The target was a Cip1-like core domain-containing protein from Sorangium, possibly just one domain of it.

Target sequence: MEIDASTFHSGSSSLHVKPGASGYDWRMLSVPTPGSKFWVRLYVRSSVDIGQSDHNAYFQAMTGSGDPNEGENVEVAEQYCQIVLNMRDDVVLSEGGDFRCGSGGANLPKDQWHCMEAYFDGAQGDVQVYANGTKIIDKTGWKKLDFKTFSFGYLGFHGPARSMWYDDVAVAPERIGCPP

Starting 72-residue minibinder: MAPRIIRISFSPNPSEPLPDDPEDREYVEAARSGRRSVRSADPVVAYSRDPDGTTGVDYRIDARGRLEPLRR

The site covered target strands around Trp26 to Pro32 and Tyr166 to Ala172, the N-terminus and neighbouring loops. All structures and effects on binding here came from computation, with no experiment behind them. Each step altered the template, meaning the best design so far. Substituted residues always belong to the binder, and their contact partners to the target.

## Step 1: positions 9, 11 and 59

Ser9 went to Asn, Ser11 to Gly and Tyr59 to Glu. The starting design had no reliable docked position, so their original contacts were unknown. Predicted binding improved greatly, and this became the template.

Asn9 now grazed target Asp168, Gly11 grazed Ser13, and Glu59 grazed Met1. Such light contacts hardly explained the gain, though glycine may have let the binder's loop bend to fit.

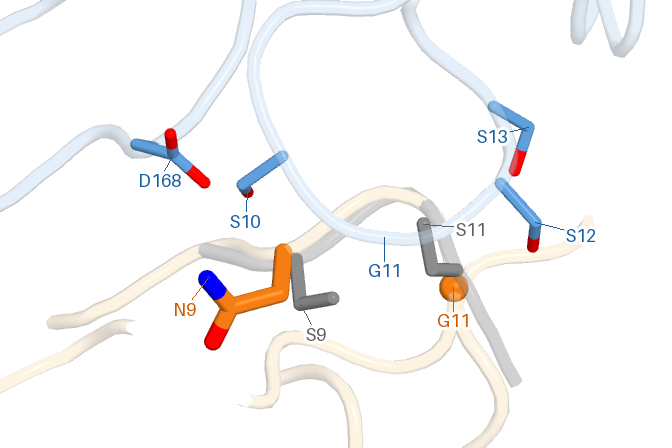
Ser11 to Gly and Ser9 to Asn near target Ser10 to Ser13 and Asp168, with old side chains gray, new ones orange and target residues blue. These views use one predicted model apiece and draw its polar contacts as dashes; only those that persist from model to model count as bonds in the text.

## Step 2: positions 14, 42 and 66

Pro14, which lay against target Gly11, became Asp. Asp42, resting on Pro32, became Glu, and Arg66, just reaching Ile3, became Gln. The computed change in binding was a decrease, so the template stayed.

The variant had no dependable pose, leaving the cause unclear.

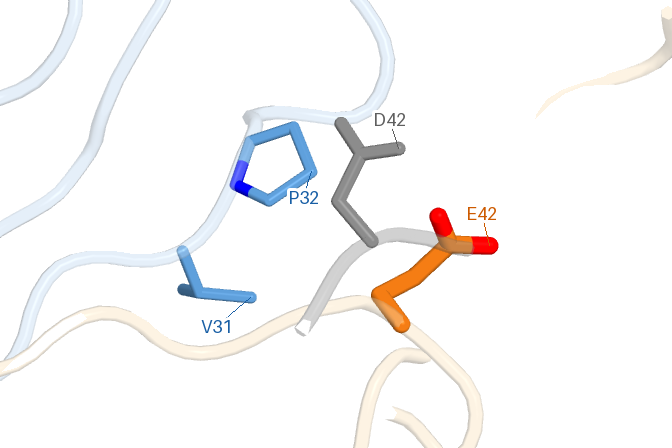
Asp42 to Glu beside target Val31 and Pro32.

## Step 3: positions 49, 59 and 61

The substitutions were Arg49 to Leu, Glu59 to Leu and Ile61 to Tyr. Arg49 had packed against target Trp26 and Pro68 and made a backbone hydrogen bond with Trp26. Glu59 had brushed Met1, and Ile61 had met Leu29. The variant's predicted affinity decreased sharply, and it was dropped.

Its placement was uncertain. Leucine may have lacked arginine's reach, or tyrosine may have crowded Leu29.

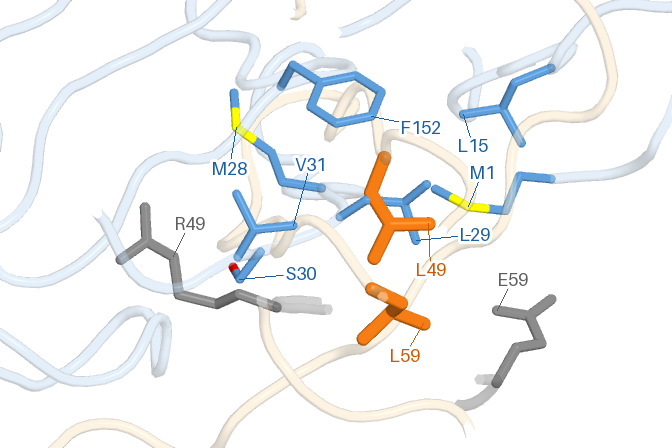
Arg49 to Leu and Glu59 to Leu, overlaid on the template's pose, with target Met1 and Met28 to Val31.

## Step 4: positions 46, 48 and 67

Ala46, against target Met1, and Ser48, against Arg27, both became Met. Leu67, which contacted Met1, Glu2, Ile3 and Leu15, became Asn. These substitutions left the modelled hold on the target much looser and were discarded.

No clear pose emerged. Polar asparagine probably suited that largely greasy patch poorly, and the methionines may have been too bulky.

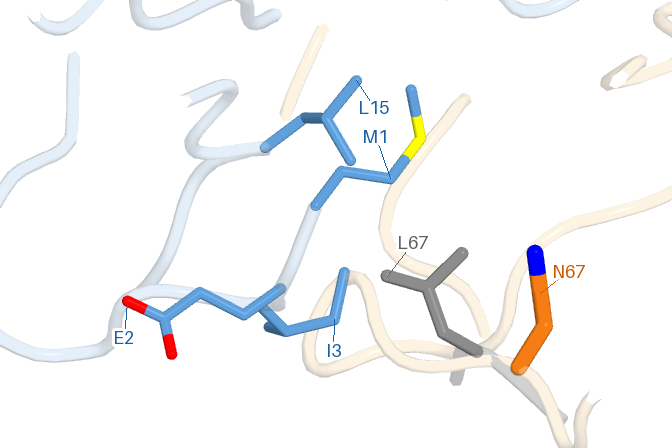
Leu67 to Asn, overlaid on the template's pose, near target Met1, Glu2, Ile3 and Leu15.

## Step 5: positions 5, 59 and 67

Ile5, on target Ala172, became Leu. Glu59, at the edge of Met1, became Thr, and Leu67, on the N-terminal patch, became Trp. With these in the binder, expected affinity fell steeply, and the template was kept.

The binder no longer docked convincingly. Tryptophan is hydrophobic, but perhaps too large for the space leucine filled.

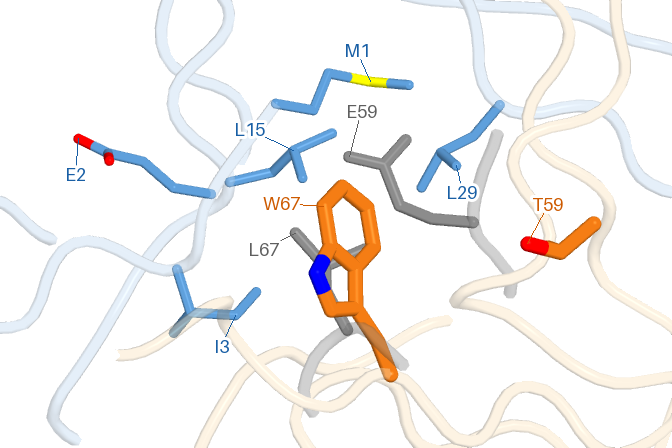
Leu67 to Trp and Glu59 to Thr near target Met1, Ile3, Leu15 and Leu29.

## Step 6: positions 5, 10 and 51

Ile5 went to Trp, Phe10 to Ile and Pro51 to Tyr. Ile5 had touched target Ala172, and Pro51 had skimmed Ser22. Phe10 had nestled among Ile3, Ser14, Leu15, Leu29, Phe152, Tyr166 and Asp167, its backbone hydrogen-bonded to Ser13. Predicted binding worsened greatly, so none was retained.

There was no trustworthy pose. Isoleucine plausibly could not fill a pocket that fitted a flat aromatic ring, although the other substitutions may have contributed.

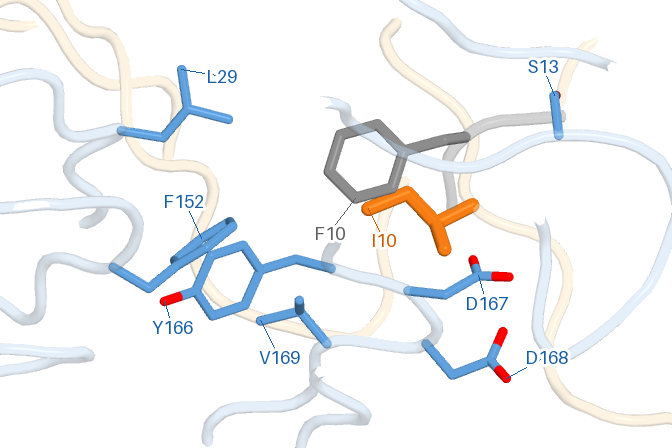
Phe10 to Ile, overlaid on the template's pose, among target Leu29, Phe152, Tyr166 and Asp167.

## Step 7: positions 15, 50 and 66

Ser15, lightly touching target Ser10, became Ala. Asp50, with no consistent partner, became Leu, and Arg66, at the fringe of Ile3, became Gln. Computed binding improved, and all three entered the template.

Ala15 skimmed Ser10, Pro179 and Pro180, Leu50 still had no regular partner, and Gln66 still brushed Ile3. Binder Tyr47 gained packing against target Ser65, and binder Arg49 against Tyr24 and Asp25, while both, along with binder Thr55, lost it with Pro68. The gain may have come from this resettling of the strand.

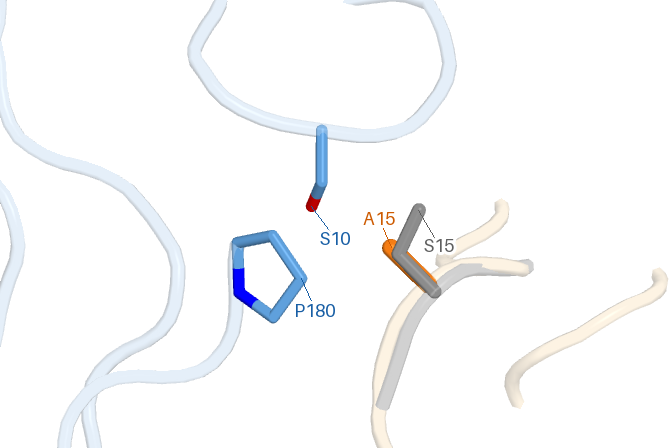
Ser15 to Ala near target Ser10 and Pro180.

## Step 8: positions 16, 42 and 48

Glu16, salt-bridged to target Arg41, became Arg. Asp42, on Pro32, became Leu, and Ser48, on Arg27, became Glu. The predicted result was a large decrease in binding, and the template stood.

The docking became unreliable. Reversing the charge at position 16 probably turned attraction to Arg41 into repulsion.

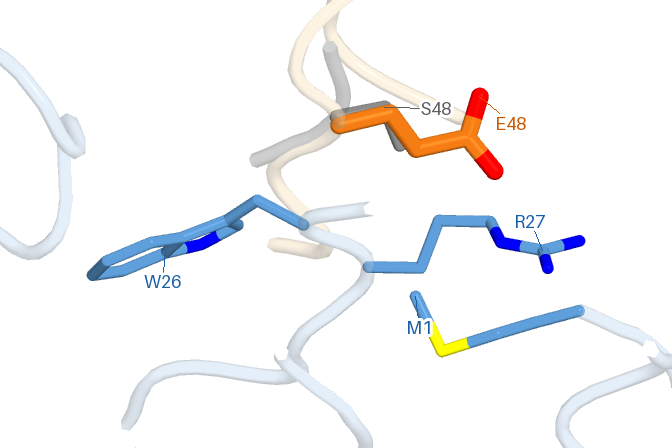
Ser48 to Glu near target Met1, Trp26 and Arg27.

## Step 9: positions 42 and 61

Asp42, against target Pro32, became Glu, and Ile61, against Leu29, became Leu. The variant's modelled affinity increased, making it the new template.

Both residues kept their partners, so the contacts offered no explanation. Glutamate's extra length or leucine's different branching may have refined the fit.

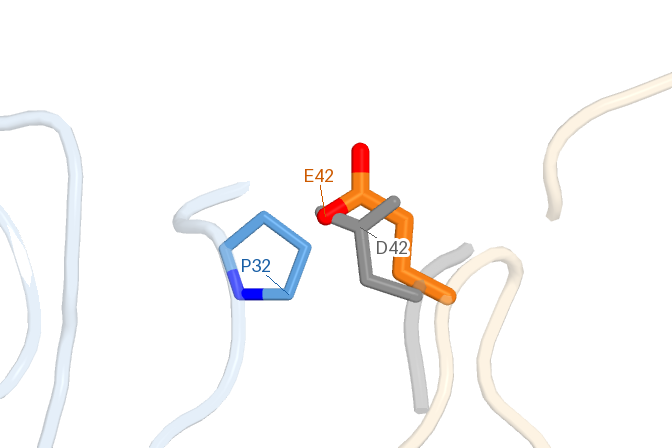
Asp42 to Glu against target Pro32.

## Step 10: positions 16, 42 and 45

The substitutions were Glu16 to Asp, Glu42 to Ser and Val45 to Pro. The old residues had respectively bridged to target Arg41, packed against Pro32 and paired backbones with Ser30. This left the predicted grip far looser, and the variant was set aside.

No credible pose remained. Proline lacks a backbone NH and likely disrupted strand pairing, while the shorter aspartate may have struggled to reach Arg41.

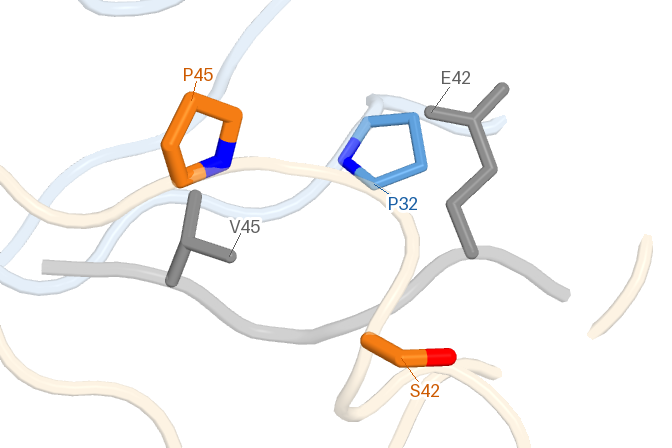
Val45 to Pro and Glu42 to Ser, with target Pro32.

## Step 11: positions 16 and 59

Glu16, the partner of target Arg41, became Pro, and Glu59, grazing Met1, reverted to Tyr. When these went in, computed affinity fell a long way, and neither was carried forward.

The pose was again undefined. Proline could not form the salt bridge, but Tyr59 also undid part of step 1, so either could have been responsible.

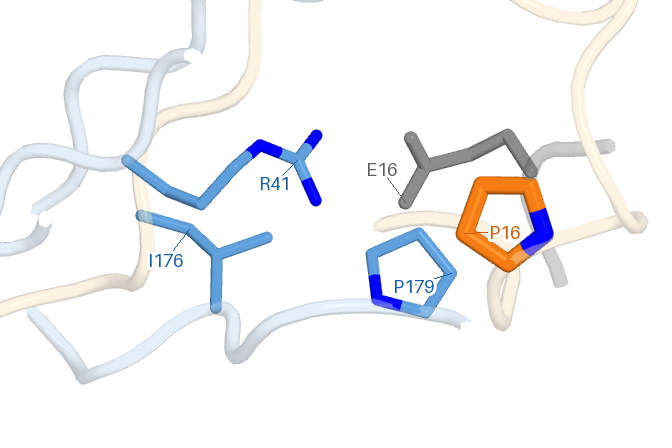
Glu16 to Pro, overlaid on the template's pose, near target Arg41, Ile176 and Pro179.

## Step 12: positions 10, 13 and 65

Phe10, in the target's hydrophobic pocket, became Trp. Asn13, hydrogen-bonded to Ser10 and Asp168, became Ser, and Gly65, barely reaching Ile3, became Leu. Expected binding worsened markedly, leaving the template unchanged.

The variant could not be placed with confidence. Taken with step 6, this suggested a pocket sized for phenylalanine, though serine may also have fallen short of asparagine's partners.

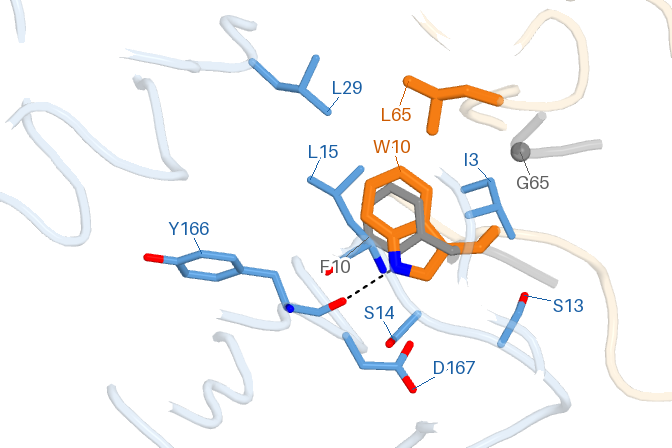
Phe10 to Trp and Gly65 to Leu near target Ile3, Leu15, Leu29 and Tyr166.

## Step 13: positions 7 and 46

Arg7, close to the likewise positive target Arg41, became Lys, and Ala46, on Met1, became Val. Predicted binding suffered badly, and the pair was rejected.

Lys7 kept the like charge near Arg41. Val46 touched both Met1 and Leu29, but binder Phe10 lost its packing with Leu29, Phe152 and Tyr166. The bulkier valine may have kept the ring from seating fully.

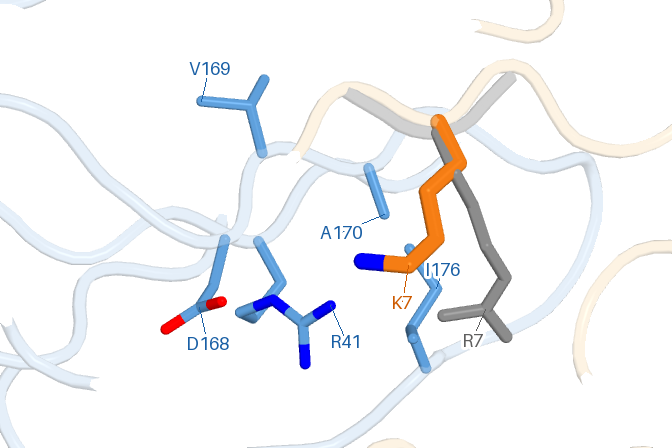
Arg7 to Lys near target Arg41, Asp168 and Ile176.

## Step 14: positions 15, 47 and 67

Ala15, skimming target Ser10 and Pro179, became Val. Tyr47, backbone-paired with Met28 and lying across Ser30, Ser65, Gly66 and Asp67, became Ser. Leu67, on Met1, Glu2 and Ile3, became Lys. The modelled change was a steep decrease in binding, so the template remained.

No settled pose was found. Serine probably gave up the ring's broad packing, and lysine brought charge to a mostly nonpolar patch.

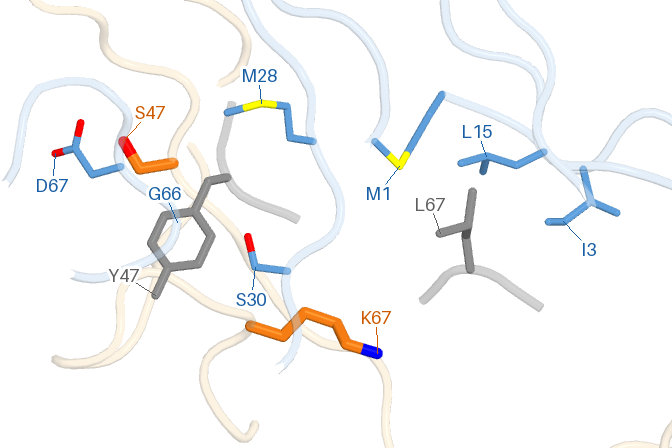
Tyr47 to Ser and Leu67 to Lys, overlaid on the template's pose, near target Met1, Ile3, Ser30 and Asp67.

## Step 15: positions 14, 15 and 70

Pro14, against target Gly11, became Asp. Ala15, near Ser10 and Pro179, returned to Ser, and Leu70, without a steady partner, became Ile. The variant's predicted affinity increased, and all three were kept.

Asp14 hydrogen-bonded to the backbone of target Gly11, a plausible source of the gain. Ser15 brushed His9, Ser10 and Pro179, Ile70 had no steady contact, and binder Ile6 lost its packing with Pro32. All three substitutions from step 2 had now succeeded in other combinations, so a grouped loss did not rule out its members.

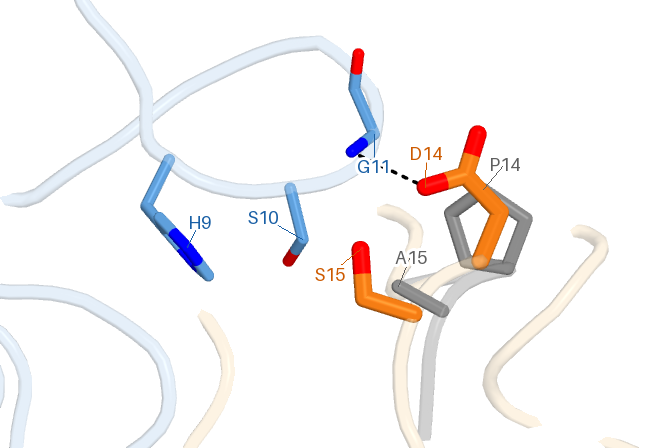
Pro14 to Asp and Ala15 to Ser beside target His9, Ser10 and Gly11.

## The resulting design

Step 15 gave the best design overall, with a confidently modelled interface and far better predicted binding than the start.

Final sequence: MAPRIIRINFGPNDSEPLPDDPEDREYVEAARSGRRSVRSAEPVVAYSRLPDGTTGVDERLDARGQLEPIRR

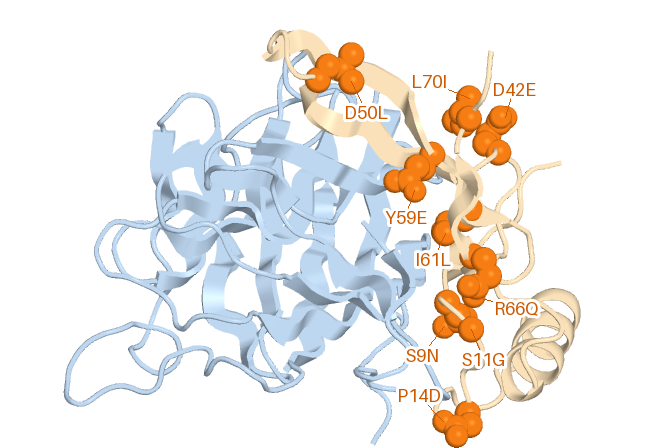
The final complex, with the target pale blue, the binder pale orange and side chains differing from the start as orange spheres.

## What this target wanted

The predictions favored a binder pairing backbones along two target strands: Ile6 and Ile8 with target Val171 and Val169, and Val45, Tyr47 and Arg49 with target Ser30, Met28 and Trp26. Binder Phe10 filled the central pocket, Tyr47 supplied a broad ring, and leucines at 61 and 67 covered target Leu29 and the N-terminus. Small residues at binder positions 46 and 48 seemed to fit best.

Around that core, the models favored salt bridges from binder Glu16 to target Arg41 and binder Arg4 to target Glu174, plus hydrogen bonds from binder Asn9, Asn13 and Asp14. Gly11 and Glu59 accompanied the one large gain.

Since no substitution was tested alone, the cautions were inferences. The predictions argued against resizing Phe10, replacing Glu16, shrinking Tyr47, putting proline in a paired strand, adding bulk at position 46, or placing polar or oversized side chains at position 67.